A tryptophan on a helix is the most distinctive residue of this site on a toxin from Verrucomicrobiales, where leucines, polar side chains and a short strand also face the binder, a nanobody. Nothing here is measured: all structures and outcomes are computed predictions.

Target sequence: MTFRLSHAALEDLQSIDDYTVQTWDAEQADRYLAMIWATFERIAKHPTRWRIRADLHQDCRICFSGRHAILYRLQDGAIEIARVLHDAMDFPVHASDLFQGHE

Starting nanobody: QVQLVETGGGLVQAGGSLRLSCAASGRPISDFYIAWFRQAPGTEREFVALILLKTPTFYADSVKGRFVISRDNDKNMAYLQMNSLKSEDTAIYYCGAVDPDSSFDGSPNGGIDYWGQGTQVTVSS

Folding the sequences together gives this model.
Amino acid sequence: MTFRLSHAALEDLQSIDDYTVQTWDAEQADRYLAMIWATFERIAKHPTRWRIRADLHQDCRICFSGRHAILYRLQDGAIEIARVLHDAMDFPVHASDLFQGHE
Amino acid sequence: QVQLVETGGGLVQAGGSLRLSCAASGRPISDFYIAWFRQAPGTEREFVALILLKTPTFYADSVKGRFVISRDNDKNMAYLQMNSLKSEDTAIYYCGAVDPDSSFDGSPNGGIDYWGQGTQVTVSS
Repeated sequence: MTFRLSHAALEDLQSIDDYTVQTWDAEQADRYLAMIWATFERIAKHPTRWRIRADLHQDCRICFSGRHAILYRLQDGAIEIARVLHDAMDFPVHASDLFQGHE
Repeated sequence: QVQLVETGGGLVQAGGSLRLSCAASGRPISDFYIAWFRQAPGTEREFVALILLKTPTFYADSVKGRFVISRDNDKNMAYLQMNSLKSEDTAIYYCGAVDPDSSFDGSPNGGIDYWGQGTQVTVSS
């Protein structure tokens, strides 16, 4: 199964890189982001393996990678990666517009 | 609007290298995330590599360690360095741009807003 990244998820990845480079260094940021990306590929191989979070959106699933939660759904035979949020965030607050235009 | 033109494709023997270029015009390439996709005959267009605004780069498993995406904002260019080429790498390669300021568009290709016309890469054994 293929996956795609929403514009919001791409912005989340940019923000994670900015924070991680500032906190540690570019090499550690590269390794951390590569781990998250590999988790997207695992999601595409096992789309229904991870928990449903219907409280966020009825189609929403969540998979953790490092200190981040990957919020995704299955749609039209593909994976939509909607957000990549730090696990300390209040998901209802930070994911209120999840899958906009598809509700 | 931005226009993208790919160059650098051609015929190369397996194990060889090619460098693809993606020239942007109309808007600065620094405004965009840049991706490379490829399409072999009879297949869907597939993700190859992505570079965000700064340093983060991402690769498909099939090319990781062999391909390097980069950008040169001063020249308004993006590149795909392809090393250790295999016959399975034969495809039309497309450069794509994602505008971070545009609204979400449910595109199955990772939200690519602008596409180039593609350049053919053929790897012979």

Numbering runs sequentially along each chain, and residues are the binder's unless marked as the target's. Each step makes one swap in the current lead, the best design so far.

Problem: Predict the consequence of Phe58Val, in CDR2, for target engagement.

Solution: Probably far weaker engagement. Phe58 rests against target Leu13, Leu33 and Trp37, whereas the valine variant cannot be placed reliably. Valine is hydrophobic too, but seems too small to span this patch.

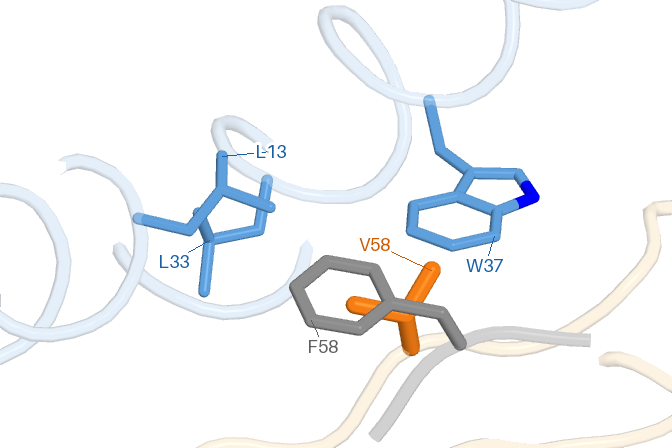
Phe58Val is shown with the old side chain in gray, the new in orange, and target Leu13, Leu33 and Trp37 in blue. Here and below, any dashes link polar atoms that lie close in one sampled model; the description keeps to bonds found in a majority of the models.

Problem: With Phe58Pro instead, would the binder hold on more firmly?

Solution: No, far less firmly in the prediction, and again no dependable binding position emerges. Proline also removes the aromatic ring, and may distort the backbone besides.

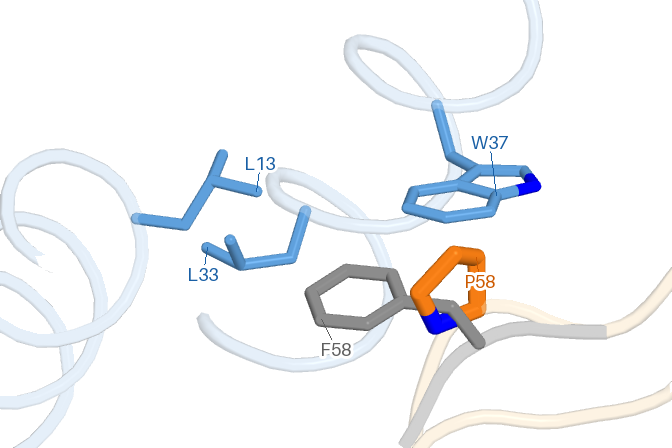
Phe58Pro is overlaid on the earlier pose, beside target Leu13, Leu33 and Trp37.

Problem: Is the CDR3 variant Gly110Gln predicted to be the better binder?

Solution: No, predicted comparable, so the lead stays. Gly110 grazes target Arg4, Leu5 and Leu10, while glutamine leans on that arginine. Contact between two flexible, polar side chains may be worth little.

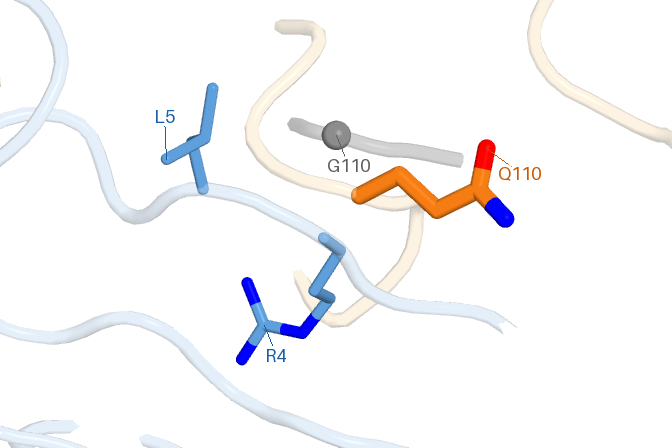
Gly110Gln appears with target Arg4 and Leu5.

Problem: Is Tyr59Trp, in CDR2, likely to harm binding?

Solution: Yes, likely harmful. Tyr59 only brushes target Trp37 and Glu41. The variant gains a backbone hydrogen bond to target Trp37, so the contacts leave the decline unexplained.

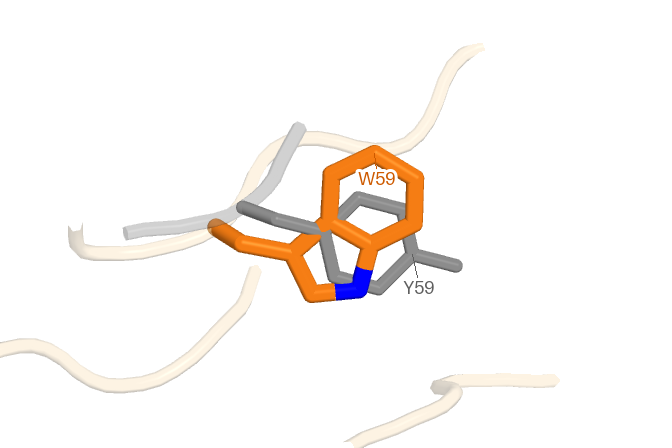
Tyr59Trp is shown with no target residue close enough to draw.

Problem: What is your verdict on Leu52Phe, in CDR2: help, hindrance or neither?

Solution: A large predicted hindrance. Leu52 lies against target Leu13 and Gln14, but with phenylalanine no trustworthy complex emerges. The ring may be too bulky beside this helix.

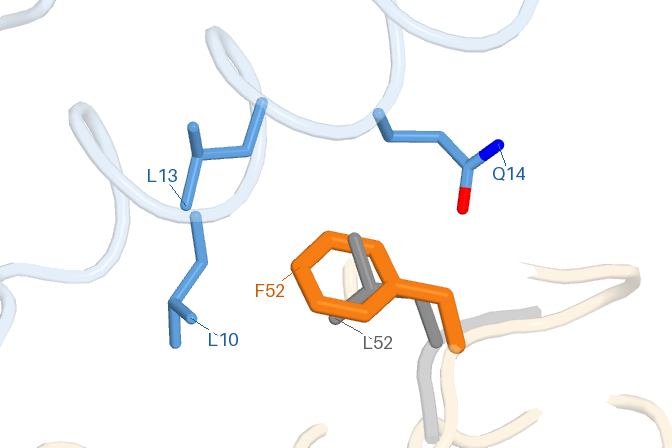
Leu52Phe appears with target Leu10, Leu13 and Gln14.

Problem: Rank Asp101Asn, in CDR3, against the current lead: which binds more strongly?

Solution: The variant is predicted stronger and becomes the current lead. Neither residue keeps a consistent target contact, but Asp105 now packs against target His7, and Gly111 forms a backbone-to-backbone hydrogen bond with target Leu5. Removing a charge may let the loop settle differently.

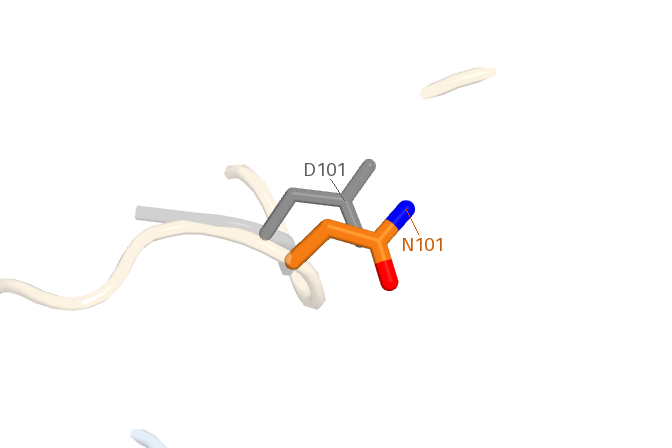
Asp101Asn is shown with no target residue within drawing range.

Problem: Predict the consequence of Leu52Phe now that Asn101 is present.

Solution: Probably far weaker engagement. The ring keeps leucine's contacts with target Leu13 and Gln14 and adds target Leu10, but the binder shifts. Although Pro100 gains a backbone hydrogen bond to target His7, Leu53 loses its own to target Gln14, and Val98 and Asp105 stop packing against target Leu10 and His7, respectively. Crowding again seems plausible.

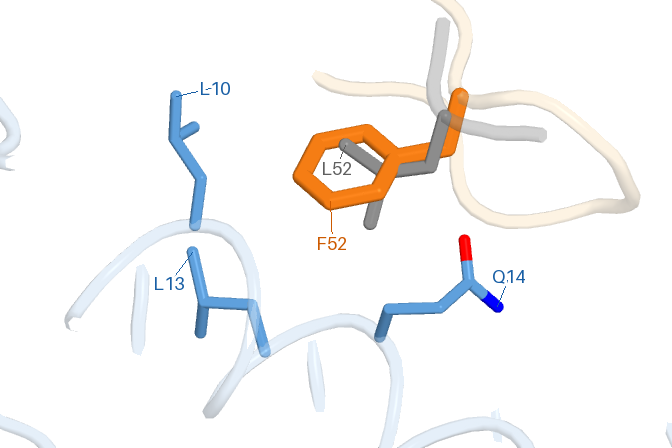
Leu52Phe is seen beside target Leu10, Leu13 and Gln14.

Problem: With Asp105Gly in CDR3, would the binder grip more firmly?

Solution: No, its predicted grip is far looser. Asp105 packs against and hydrogen-bonds to target His7, whereas glycine merely skims target Leu5. The binder moves and Gly111 loses its bond to that leucine, suggesting that the aspartate helps position the loop.

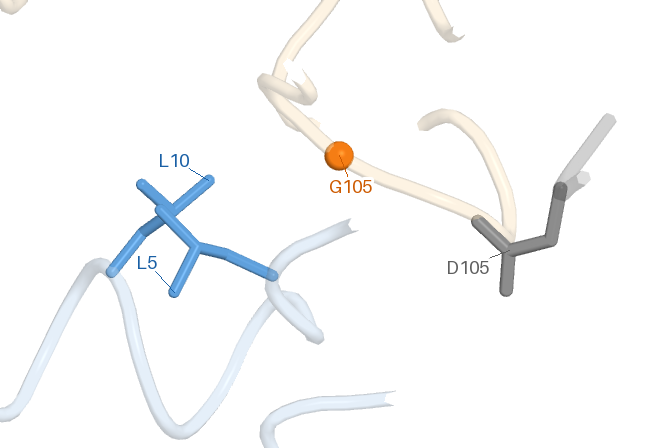
Asp105Gly appears near target Leu5 and Leu10, with the old binder overlaid on the new pose.

Problem: Is the CDR2 variant Pro56Thr predicted to be the better binder?

Solution: No, predicted far worse. Threonine keeps proline's packing against target Asp17, hydrogen-bonds to it and reaches target Leu33. However, Asp105's packing against target His7 and Gly111's bond to target Leu5 disappear. Proline's rigidity may matter more than extra local contacts.

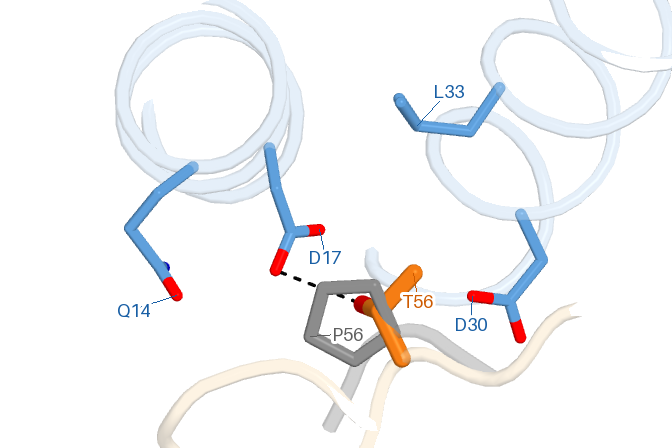
Pro56Thr appears with target Gln14, Asp17, Asp30 and Leu33.

Problem: Is Ser102Ala, in CDR3, likely to harm binding?

Solution: Yes, likely harmful. Serine lightly touches target His7, while alanine has no lasting contact. Lys54 gains a salt bridge to target Asp18, but the same Asp105 and Gly111 contacts vanish. The serine hydroxyl perhaps supports the loop's shape.

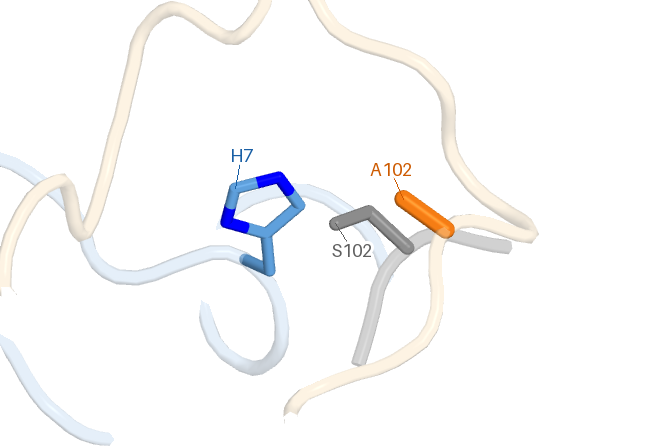
Ser102Ala is shown beside target His7.

Problem: What is your verdict on Asn109Asp, in CDR3: help, hindrance or neither?

Solution: A predicted hindrance. Asn109 grazes target Arg4, yet aspartate holds no stable contact despite its complementary charge. So small a contact change hardly explains the result.

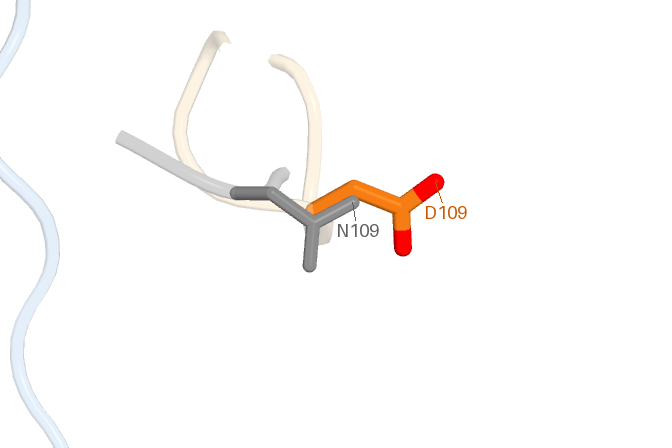
Asn109Asp is shown with no target residue near enough to include.

Problem: Rank Tyr59Ile, in CDR2, against the current lead: which binds more strongly?

Solution: The current lead is predicted stronger. Isoleucine gives up tyrosine's faint contacts with target Trp37 and Glu41. Since larger and smaller replacements both fare worse, tyrosine may have a structural role that the contacts miss.

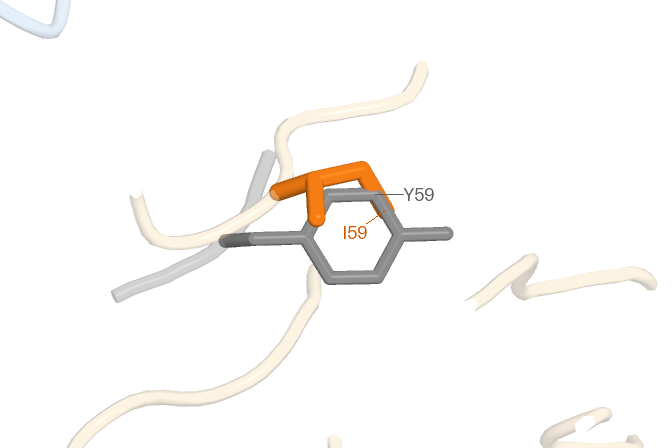
Tyr59Ile is shown with no target residue in drawing range.

Problem: Predict the consequence of Gly106Val, in CDR3, for target engagement.

Solution: Probably stronger engagement, and the swap is kept. Glycine only brushes target Glu80, whereas valine nestles against target Thr2, Phe3 and Trp37 and bonds backbone to backbone with that phenylalanine. A branched, hydrophobic residue that favors extended backbones plausibly suits this strand edge.

The binder shifts, bringing Lys54 into a salt bridge with target Asp18 and Pro100 into a backbone hydrogen bond with target His7. Asp105 moves its packing from target His7 to target Arg4, while Leu52 and Val98 release target Leu13 and Leu10, respectively.

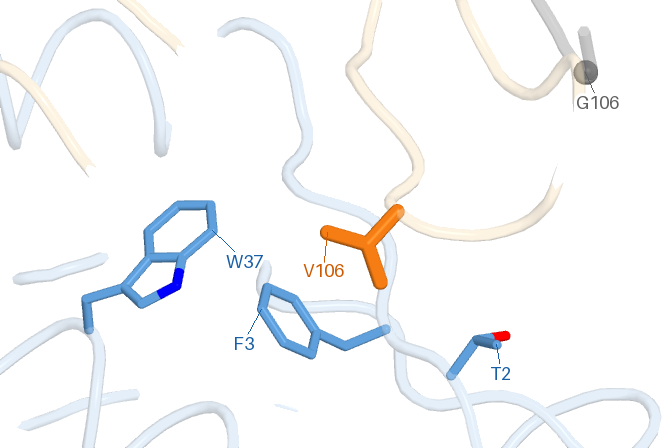
Gly106Val appears with target Thr2, Phe3 and Trp37, the old binder overlaid on the new pose.

Problem: With Phe58Val added to this lead, would the binder hold on more firmly?

Solution: No, it is expected to hold far less firmly. Valine retains target Trp37 but loses target Leu13 and Leu33, supporting the idea that this patch needs the ring's reach.

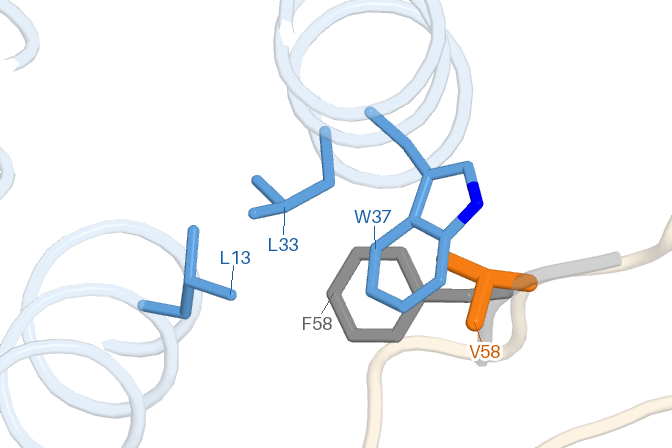
Phe58Val is seen beside target Leu13, Leu33 and Trp37.

Problem: Is the CDR3 variant Asp105Gln predicted to be the better binder?

Solution: No, predicted worse. Both side chains lie against target Arg4, so packing alone offers no explanation. Glutamine, like glycine earlier, removes a negative charge that may suit the region around target Arg4 and His7.

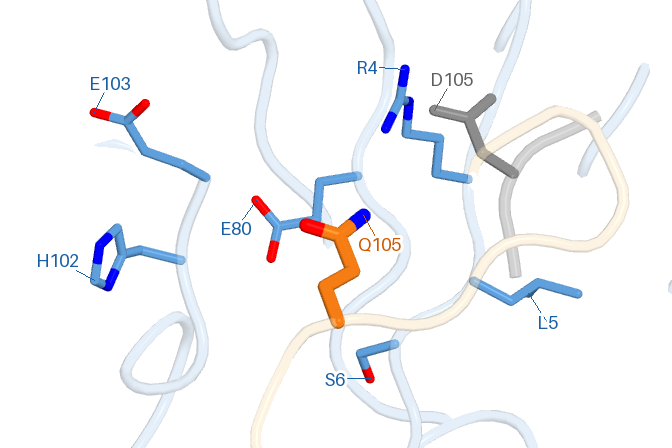
Asp105Gln appears with target residues including Arg4, Leu5 and Ser6, the old binder overlaid on the new pose.

Problem: Is Leu53Arg, in CDR2, likely to harm binding?

Solution: No, likely beneficial, and it joins the current lead. Leucine scarcely meets target Gln14, whereas arginine packs against it, makes a backbone hydrogen bond to it and takes over Lys54's salt bridge with target Asp18. A long, positive side chain seems well matched to this acidic helix.

As the binder shifts, Tyr33 in CDR1 packs against and hydrogen-bonds to target Glu11, and Leu52 regains target Leu13. Pro100's bond to target His7 and Asp105's packing against target Arg4 are lost.

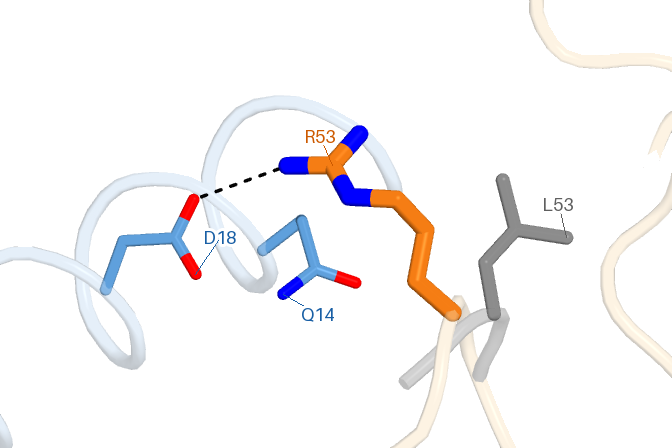
Leu53Arg appears with target Gln14 and Asp18.

Problem: What is your verdict on Pro100Ser, in CDR3: help, hindrance or neither?

Solution: A predicted help, and it is carried forward. Proline rests on target Glu11, while serine makes a backbone hydrogen bond to target His7. The binder repositions, and Ser103 packs against target Arg4 and Ser6, hydrogen-bonding to the arginine. Tyr33 and Leu52 stop packing against target Glu11 and Leu13, respectively, and Arg53 loses its bridge to target Asp18. A freer backbone may improve CDR3's fit enough to offset these losses.

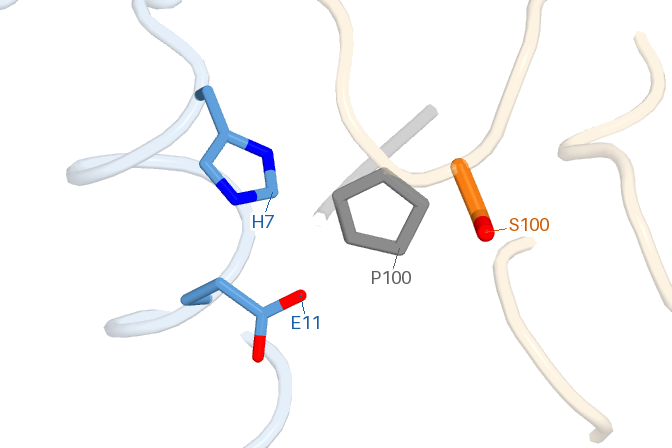
Pro100Ser appears with target His7 and Glu11.

The best design overall combines Leu53Arg, Pro100Ser, Asp101Asn and Gly106Val. It is predicted to bind far better than the start, with a confidently modelled interface.

Final sequence: QVQLVETGGGLVQAGGSLRLSCAASGRPISDFYIAWFRQAPGTEREFVALILRKTPTFYADSVKGRFVISRDNDKNMAYLQMNSLKSEDTAIYYCGAVDSNSSFDVSPNGGIDYWGQGTQVTVSS

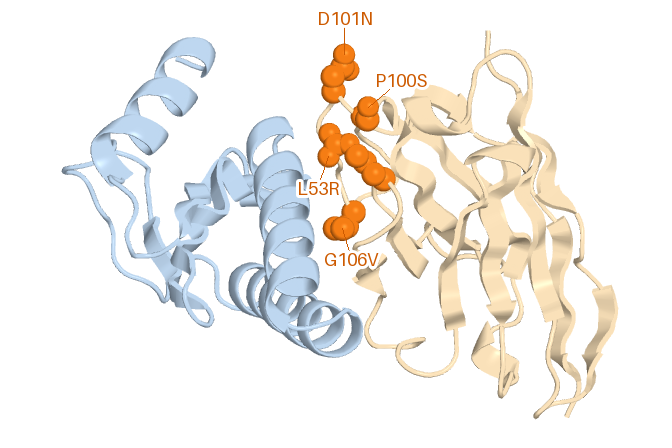
The final complex shows the target in pale blue and the binder in pale orange, with changed side chains as orange spheres.

The predictions favor hydrophobic cover for target Trp37, supplied by framework Phe47 together with Leu50, Phe58 and Val106. At binder position 58 they prefer an aromatic ring that also reaches target Leu13 and Leu33, and at 106 a compact, branched residue whose backbone pairs with target Phe3. Phe104 extends that pairing to target Leu5.

Along the target helix, they favor rigid Pro56 and a long, positive side chain at 53, whose final salt bridge is with target Glu11. Tyr33 and Thr55 add hydrogen bonds to target Glu11 and Asp17, respectively. In CDR3, they prefer serine at 100 and 102, neutral asparagine at 101 and 109, and aspartate at 105, which ends up against target Arg4.

They argue against shrinking Phe58, enlarging Leu52 to phenylalanine or exchanging Tyr59 for tryptophan or isoleucine. They also warn against judging a swap by its new contacts alone, since a local gain can come with losses in another loop.